# Sequence changes in a minibinder against a 14-3-3 protein

The target is a 14-3-3 protein from Parabasalia.

Target sequence: MFSDFLAKAEIIDVRKFAFDLCDANLFEYARNCLMRLCENDNELTIEDVNAISRICKGKMDEYRKAWKSIYLTEQKERGKGRDDRSTPLLDYRKSIESNISNFSKEIIDMIQKSLINRTTDTSIRGLLYRMIGDYWRYLAEIQRGYERRESTSKANAAYQEAEDLIVACCGPAAAIRLSLMLNMAIFRFEIYSEPDEALKIAQKAYNEGIASVDSLHDEQYMDSILLLQMLHRTIVSWQQNK

Starting binder: MENMSFEELFKLHLDFAKNPEKYFNMGKEDKKRISKLFKKFYDKLEKRGYTLKDLVDLFAQMVLEKGGYDPSEF

This is the structural model for those sequences.
Amino acid sequence: MFSDFLAKAEIIDVRKFAFDLCDANLFEYARNCLMRLCENDNELTIEDVNAISRICKGKMDEYRKAWKSIYLTEQKERGKGRDDRSTPLLDYRKSIESNISNFSKEIIDMIQKSLINRTTDTSIRGLLYRMIGDYWRYLAEIQRGYERRESTSKANAAYQEAEDLIVACCGPAAAIRLSLMLNMAIFRFEIYSEPDEALKIAQKAYNEGIASVDSLHDEQYMDSILLLQMLHRTIVSWQQNK
Amino acid sequence: MENMSFEELFKLHLDFAKNPEKYFNMGKEDKKRISKLFKKFYDKLEKRGYTLKDLVDLFAQMVLEKGGYDPSEF
């Protein structure tokens, strides 16, 4: 029923439905919008990527929040020596890890096989590579050992490609560039455990962004200000936790 | 565009800083309108001797004092 309705809807309306459904936490309906957006043969637009990104992140955040909650509870029970309680939590955490792994691989595959080839726009391609980096990073978050090192290497390679593309076409105050630099700093902090290098990345992005933000058109300015605030919060948060 | 009071512009910026997803998800025309209000607010504050950096840092700090900020969520 809903997928049949979407098949006849205009793409601009499908994008709006995706945002509204995500805001309502109706992620299964939003996933139907994702299928429609990904099956469109037209040139990929920034609005398409924003809708796809919102849908995918909404679903992934649901998994990541559950994983983190269960992991913390599991560690607390294990610290109390309650293996009868921590072992079922471990089993549930492994189920969530399977969901994260399958979803991350599905999104990466979709981007590489279906979306990258639908655009020649350098900034859209840069955003798609950042997404690939993000989903490899989410995999690395729940992995250990060799698998973690492989996912980390793939995340790093994708982020480097995103940076090369975005720096070539976007000034230091552009929201897409600030967002990338924030996620690369988080990657360095959380996955590599290199807080000093992470701070250098975030601080450099913040300083360059704040110096250039007055050059932005009105439609870009608001997002850039928000990302500069988020960069500053992140820097201060990491410094306070030392 | 009617002049918003300084207090109204301040409250807008506080809401903006506290609710990033609300503002990221806005449509193009709404973002353009809010950007113009932001530029107006910053112009008023620059005339009072504050820099844009001062203001970005202030609002970021207010949100941090609320607590619960976790950058790993991105």
């Amino acid at each position: 029923m809903f997928s049949d309705f979407l098949a006849k809807a205009e793409i601009i309306d499908v994008r709006k439905f995706a945002f509204d459904l995500c805001d309502a936490n109706l992620f299964e309906y939003a996933r139907n919008c994702l299928m429609r957006l990904c099956e469109n043969d037209n040139e990929l637009t920034i609005e398409d990527v924003n809708a796809i990104s919102r849908i995918c992140k909404g679903k992934m955040d649901e998994y990541r929040k559950a994983w983190k909650s269960i992991y913390l509870t599991e560690q607390k029970e294990r610290g109390k020596g309650r293996d009868d309680r921590s072992t079922p939590l471990l089993d549930y955490r492994k189920s969530i890890e399977s969901n994260i792994s399958n979803f991350s691989k599905e999104i990466i595959d979709m981007i590489q096989k279906s979306l990258i080839n639908r655009t020649t726009d350098t900034s859209i391609r840069g955003l798609l590579y950042r997404m690939i980096g993000d989903y490899w990073r989410y995999l690395a978050e729940i992995q250990r050992g060799y698998e973690r090192r492989e996912s980390t290497s793939k995340a790093n390679a994708a982020y480097q490609e995103a940076e090369d593309l975005i720096v070539a076409c976007c000034g230091p105050a552009a929201a897409i560039r600030l967002s990338l630099m924030l996620n690369m700093a988080i990657f360095r902090f959380e996955i590599y455990s290199e807080p000093d290098e992470a701070l250098k990345i975030a601080q450099k992005a913040y300083n360059e962004g704040i110096a250039s933000v007055d050059s932005l058109h009105d439609e870009q300015y608001m997002d850039s200000i928000l990302l500069l605030q988020m960069l500053h919060r992140t820097i201060v948060s990491w410094q306070q936790n030392k | 565009m009617e002049n918003m009071s300084f207090e109204e512009l301040f409250k807008l910026h506080l809401d903006f800083a506290k609710n990033p997803e609300k503002y990221f998800n806005m449509g193009k025309e709404d973002k353009k309108r809010i950007s113009k209000l932001f530029k107006k607010f910053y112009d008023k504050l620059e005339k009072r001797g504050y820099t844009l950096k001062d203001l970005v840092d202030l609002f970021a700090q207010m949100v941090l004092e609320k607590g619960g900020y976790d950058p790993s969520e991105f």

All structures and changes in binding described here are computed predictions, with no experimental measurement behind them.

## Variant 1: P to I at position 20, K to R at 28, K to Q at 39, D to V at 57

Together these changes weaken the modelled interaction, so the starting binder remains the current lead. Binder Q39 still touches target Y221 but loses lysine's salt bridge to D218 and hydrogen bond to the L216 backbone. V57 cannot make aspartate's hydrogen bonds to target Y206 and H232. These losses may outweigh the new contacts of I20 with target M230 and R28 with target E47.

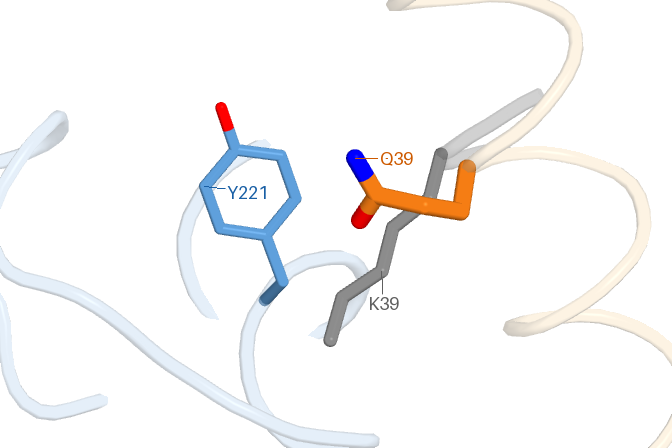
K to Q at position 39 beside target Y221, with the old binder overlaid on the new pose (old side chain gray, new orange, target blue). Only one of the repeated predictions is pictured each time, with dashes for its possible hydrogen bonds; some don't hold up in repeat predictions, and the text doesn't count them.

## Variant 2: F to L at position 38

With leucine at this helix 3 position, the modelled interaction gets stronger, and the variant becomes the current lead. L38 rests against target Y221 and M222, as phenylalanine did, while some contacts disappear elsewhere. The contacts do not explain the gain.

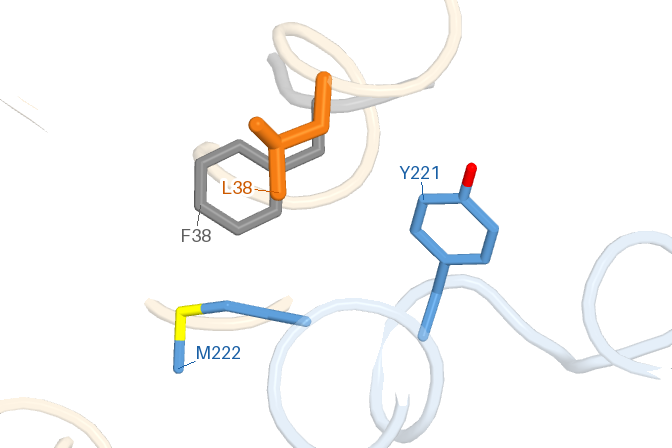
F to L at position 38, with target Y221 and M222.

## Variant 3: K to M at position 53, D to F at 57

This pair in helix 4 gives a weaker modelled interaction and is dropped. Binder M53 preserves the contact with target Y206. F57 lies against target H232 but cannot hydrogen-bond to it or to Y206. As with valine, a nonpolar side chain seems poorly suited to these polar rings.

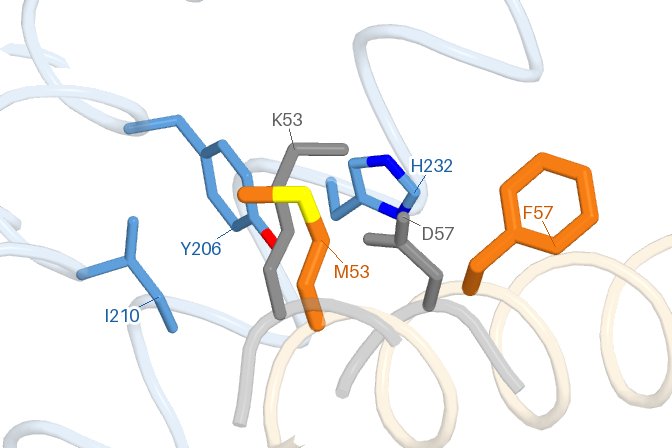
K to M at position 53 and D to F at 57, with target Y206, I210 and H232.

## Variant 4: K to Y at position 31, K to E at 53

Replacing these lysines makes the modelled interaction far weaker, and the current lead stands. Binder K31 had lain against target M222 and formed a salt bridge with D223, while K53 touched target Y206. Neither replacement holds a steady contact, and the binder adopts a different pose. Losing positive charge beside the target's acidic stretch is a plausible cause, though neither change is tested alone.

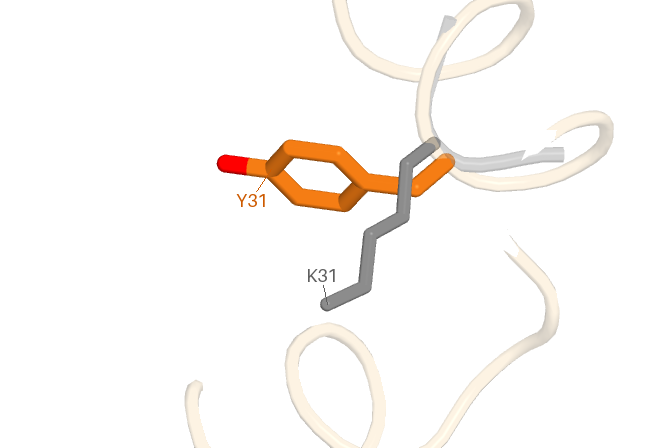
K to Y at position 31, with the old binder overlaid on the new pose and no target residue near enough to draw.

## Variant 5: D to E at position 57, F to I at 74

The modelled interaction strengthens, and both changes carry forward. Binder E57 keeps the hydrogen bond to target Y206, loses the one to H232, and lies against both residues, perhaps helped by its extra length. At the binder's tail, I74 retains target M230, trades I186 for S179, and moves its backbone hydrogen bonding from R137 and Y138 to N183. Either change could account for the gain.

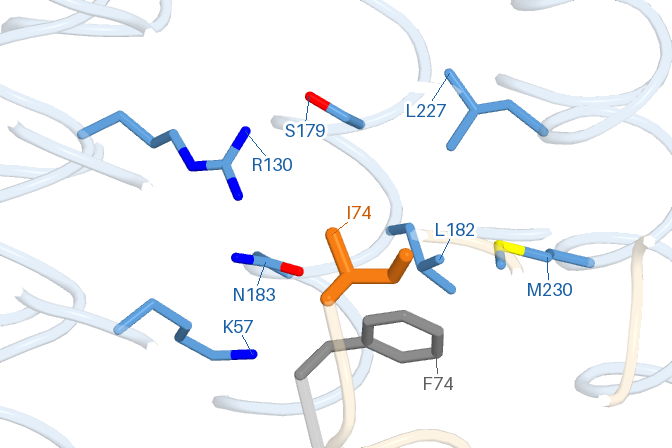
F to I at position 74, with target residues including S179, N183 and M230.

## Variant 6: P to S at position 71

Serine here leaves the modelled interaction about the same and is not kept. Proline's contact with target T234 disappears without replacement, suggesting that this part of the binder's tail contributes little.

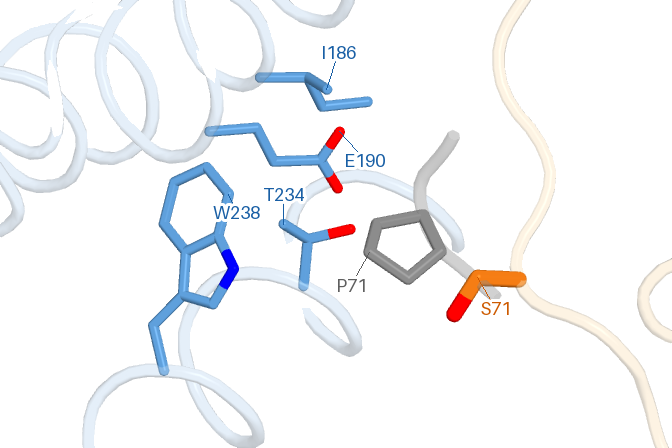
P to S at position 71, with target I186, E190, T234 and W238.

## Variant 7: E to D at position 73

Shortening this acidic side chain makes no clear difference to the modelled interaction, so glutamate stays. Binder E73 only grazes target K57, whereas D73 forms salt bridges with K57, R64 and R137. It also approaches target D61 and E141, whose repulsion may cancel the benefit.

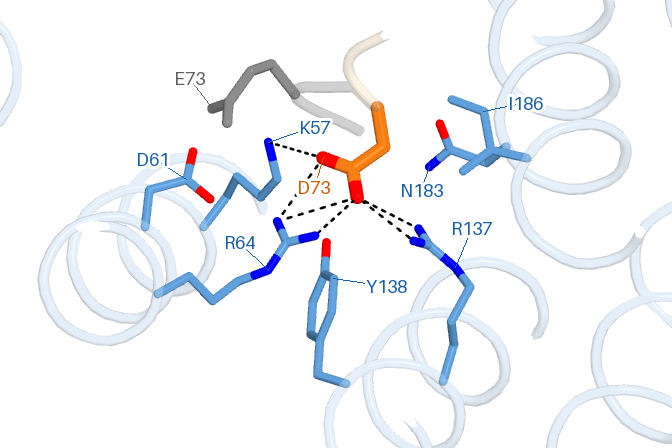
E to D at position 73, with target residues including K57, D61, R64 and R137.

## Variant 8: K to R at position 32, F to R at 59

The two arginines weaken the modelled interaction sharply and are discarded. Binder R32 keeps target D218 but loses E219. F59 had only brushed target Q229, and R59 finds no steady partner. Such small differences hardly explain the drop. One possibility is that phenylalanine supports the binder's own fold, which a charge would disturb.

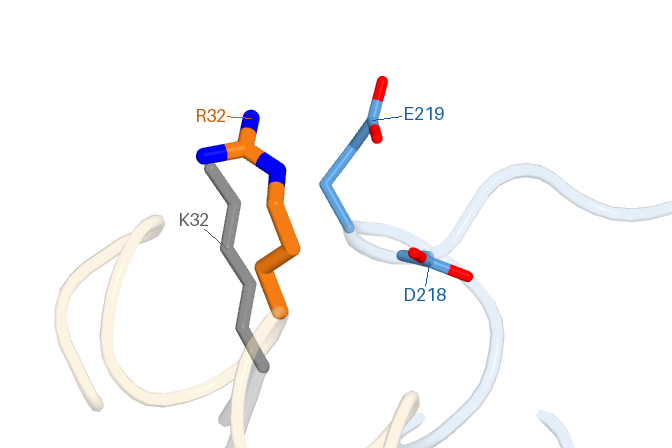
K to R at position 32, with target D218 and E219.

## Variant 9: I to N at position 74

With asparagine at the binder's end, the modelled interaction holds level, and the current lead stays. N74 leaves target S179, M230 and N183, touching I186 and bonding to R137 through its backbone. The backbones of binder S72 and E73 also bond to target R64. The tail appears to have several comparable arrangements.

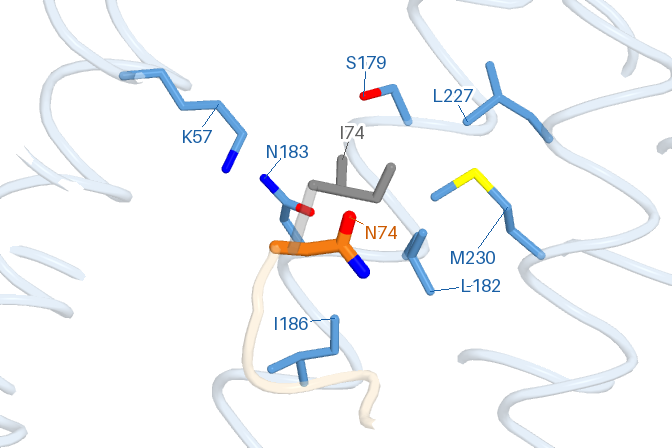
I to N at position 74, with target residues including S179, N183, I186 and M230.

## Variant 10: H to N at position 13, K to D at 28, K to F at 32, Y to F at 69

The modelled interaction comes out weaker, and none of these changes is retained. Binder N13 loses histidine's hydrogen bond to target Q229. D28 gives up target E219 and sits near the like-charged E47. F32 keeps target E219 but loses D218, while F69 adds target M230. The missing bond and poorer charge match may both contribute.

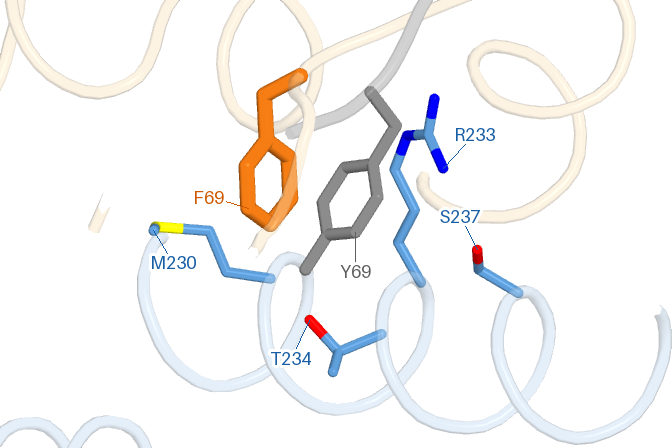
Y to F at position 69, with target M230, R233, T234 and S237.

## Variant 11: K to E at position 36

Reversing this charge in helix 3 barely alters the modelled interaction, and lysine remains. Binder E36 loses the contact with target D218, which therefore looks dispensable, although shifts elsewhere may compensate.

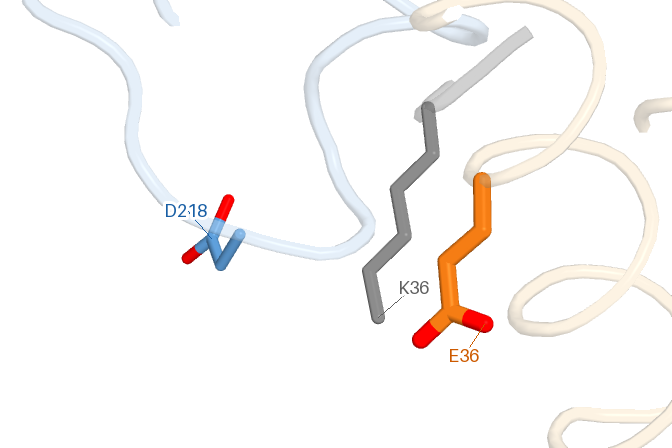
K to E at position 36, with target D218.

## Variant 12: H to D at position 13, L to V at 52, L to E at 64, Y to F at 69

This combination weakens the modelled interaction and is set aside. Binder D13 still hydrogen-bonds to target Q229, V52 meets target V213, and F69 again adds target M230. E64 gains a salt bridge to target R233 but loses leucine's packing against R233 and V236. Binder F16 and Y23 also leave target M222, so reduced nonpolar contact may be responsible.

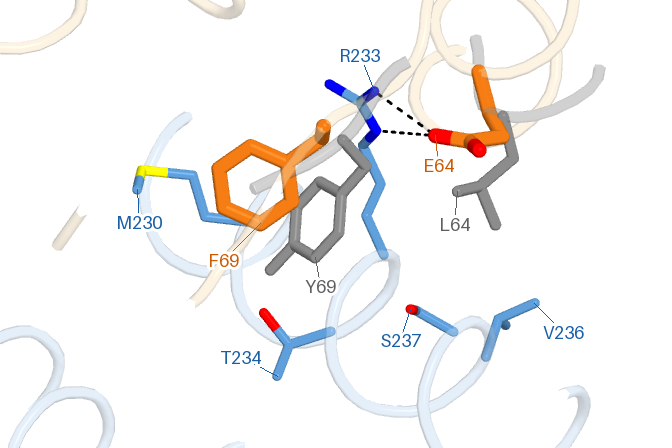
Y to F at position 69 and L to E at 64, with target residues including M230, R233 and V236.

## Variant 13: K to A at position 32

The modelled interaction is essentially unchanged with alanine, which is not adopted. Binder A32 keeps target D218 and loses E219, just as R32 did. This tolerance points indirectly to position 59 as the likelier problem in variant 8.

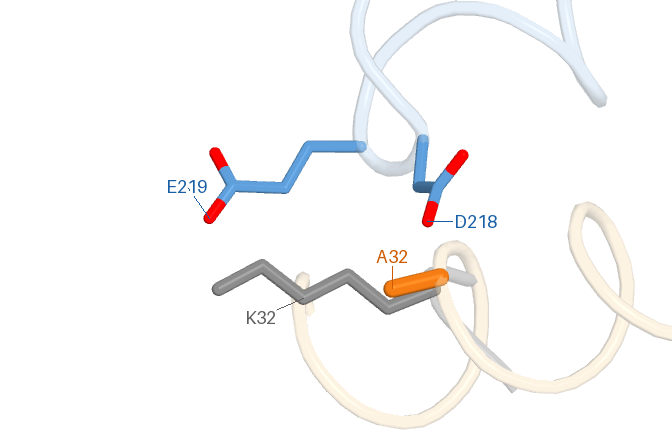
K to A at position 32, with target D218 and E219.

## Variant 14: K to D at position 36, L to M at 38

These changes leave the modelled interaction on a par with the current lead, which stays. Binder D36 sits near the like-charged target D218 without an evident net cost. M38 touches target M222 as leucine does, suggesting that either nonpolar chain can serve.

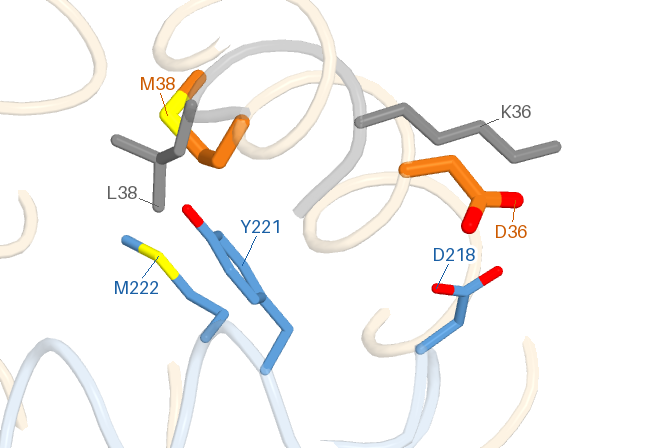
L to M at position 38 and K to D at 36, with target D218, Y221 and M222.

## Variant 15: F to Y at position 24, S to G at 35, K to R at 39, Y to D at 69

The modelled interaction gets stronger, and all four changes enter the current lead. Binder R39 keeps lysine's contacts and adds a hydrogen bond to the backbone of target D214, consistent with arginine's broader set of donors.

The other changes shed contacts. Y24 keeps only target D223, G35 loses serine's hydrogen bonds to the target backbone, and D69 leaves target R233. Elsewhere, binder P20, E21 and Y42 gain contacts with target L226, R54 and Y221, respectively. Arginine may help, but no change can be credited alone.

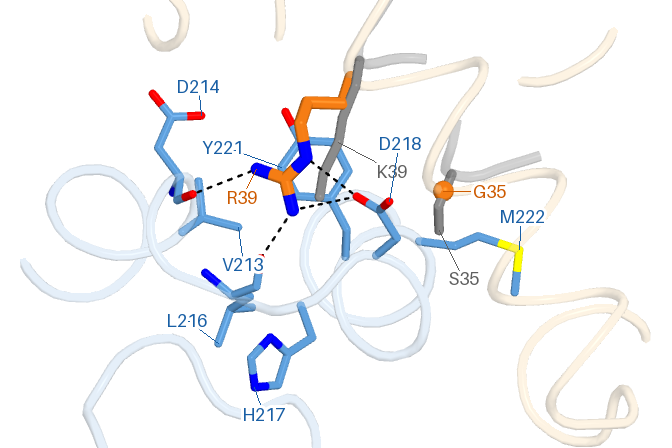
K to R at position 39 and S to G at 35, with target residues including D214, L216, D218 and Y221.

## Final design

Variant 15, which also carries the changes from variants 2 and 5, is the best overall. Its modelled interaction is far stronger than the starting binder's, and its interface is predicted with confidence.

Final binder: MENMSFEELFKLHLDFAKNPEKYYNMGKEDKKRIGKLLRKFYDKLEKRGYTLKDLVELFAQMVLEKGGDDPSEI

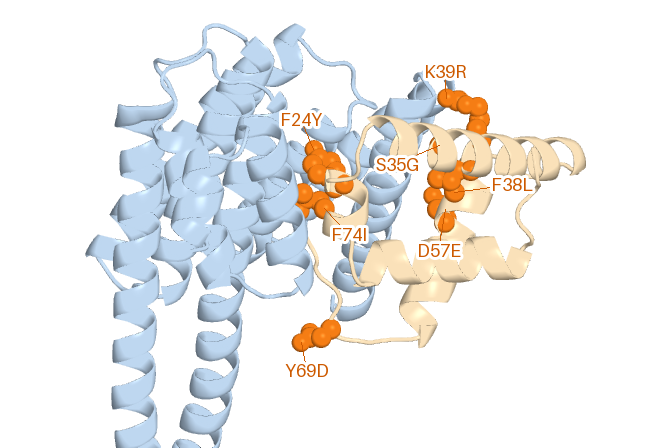
The final complex, with the target pale blue, the binder pale orange and side chains that differ from the start as orange spheres.

## What this target wants from a binder

The predictions favor nonpolar and aromatic side chains over target Y221, M222, I225 and L226, supplied by binder F16, P20, Y23, I34, L38 and Y42. Leucine over phenylalanine at position 38 is the only gain traced to a single change. Binder V56, A60 and L64 extend the packing along helix 4.

Around this surface, the favored designs place positive side chains at binder positions 31 and 39, facing target D223 and D218, and an acidic one at 57 that hydrogen-bonds to target Y206. Binder positions 32, 36, 71, 73 and 74 tolerate the single changes tried, and extra salt bridges in the tail bring no clear predicted gain.

The predictions argue against nonpolar residues at 57, losing the positive charge at 31 or 39, and charged replacements for binder F59 or L64. Each of these cautions is inferred from variants with several changes.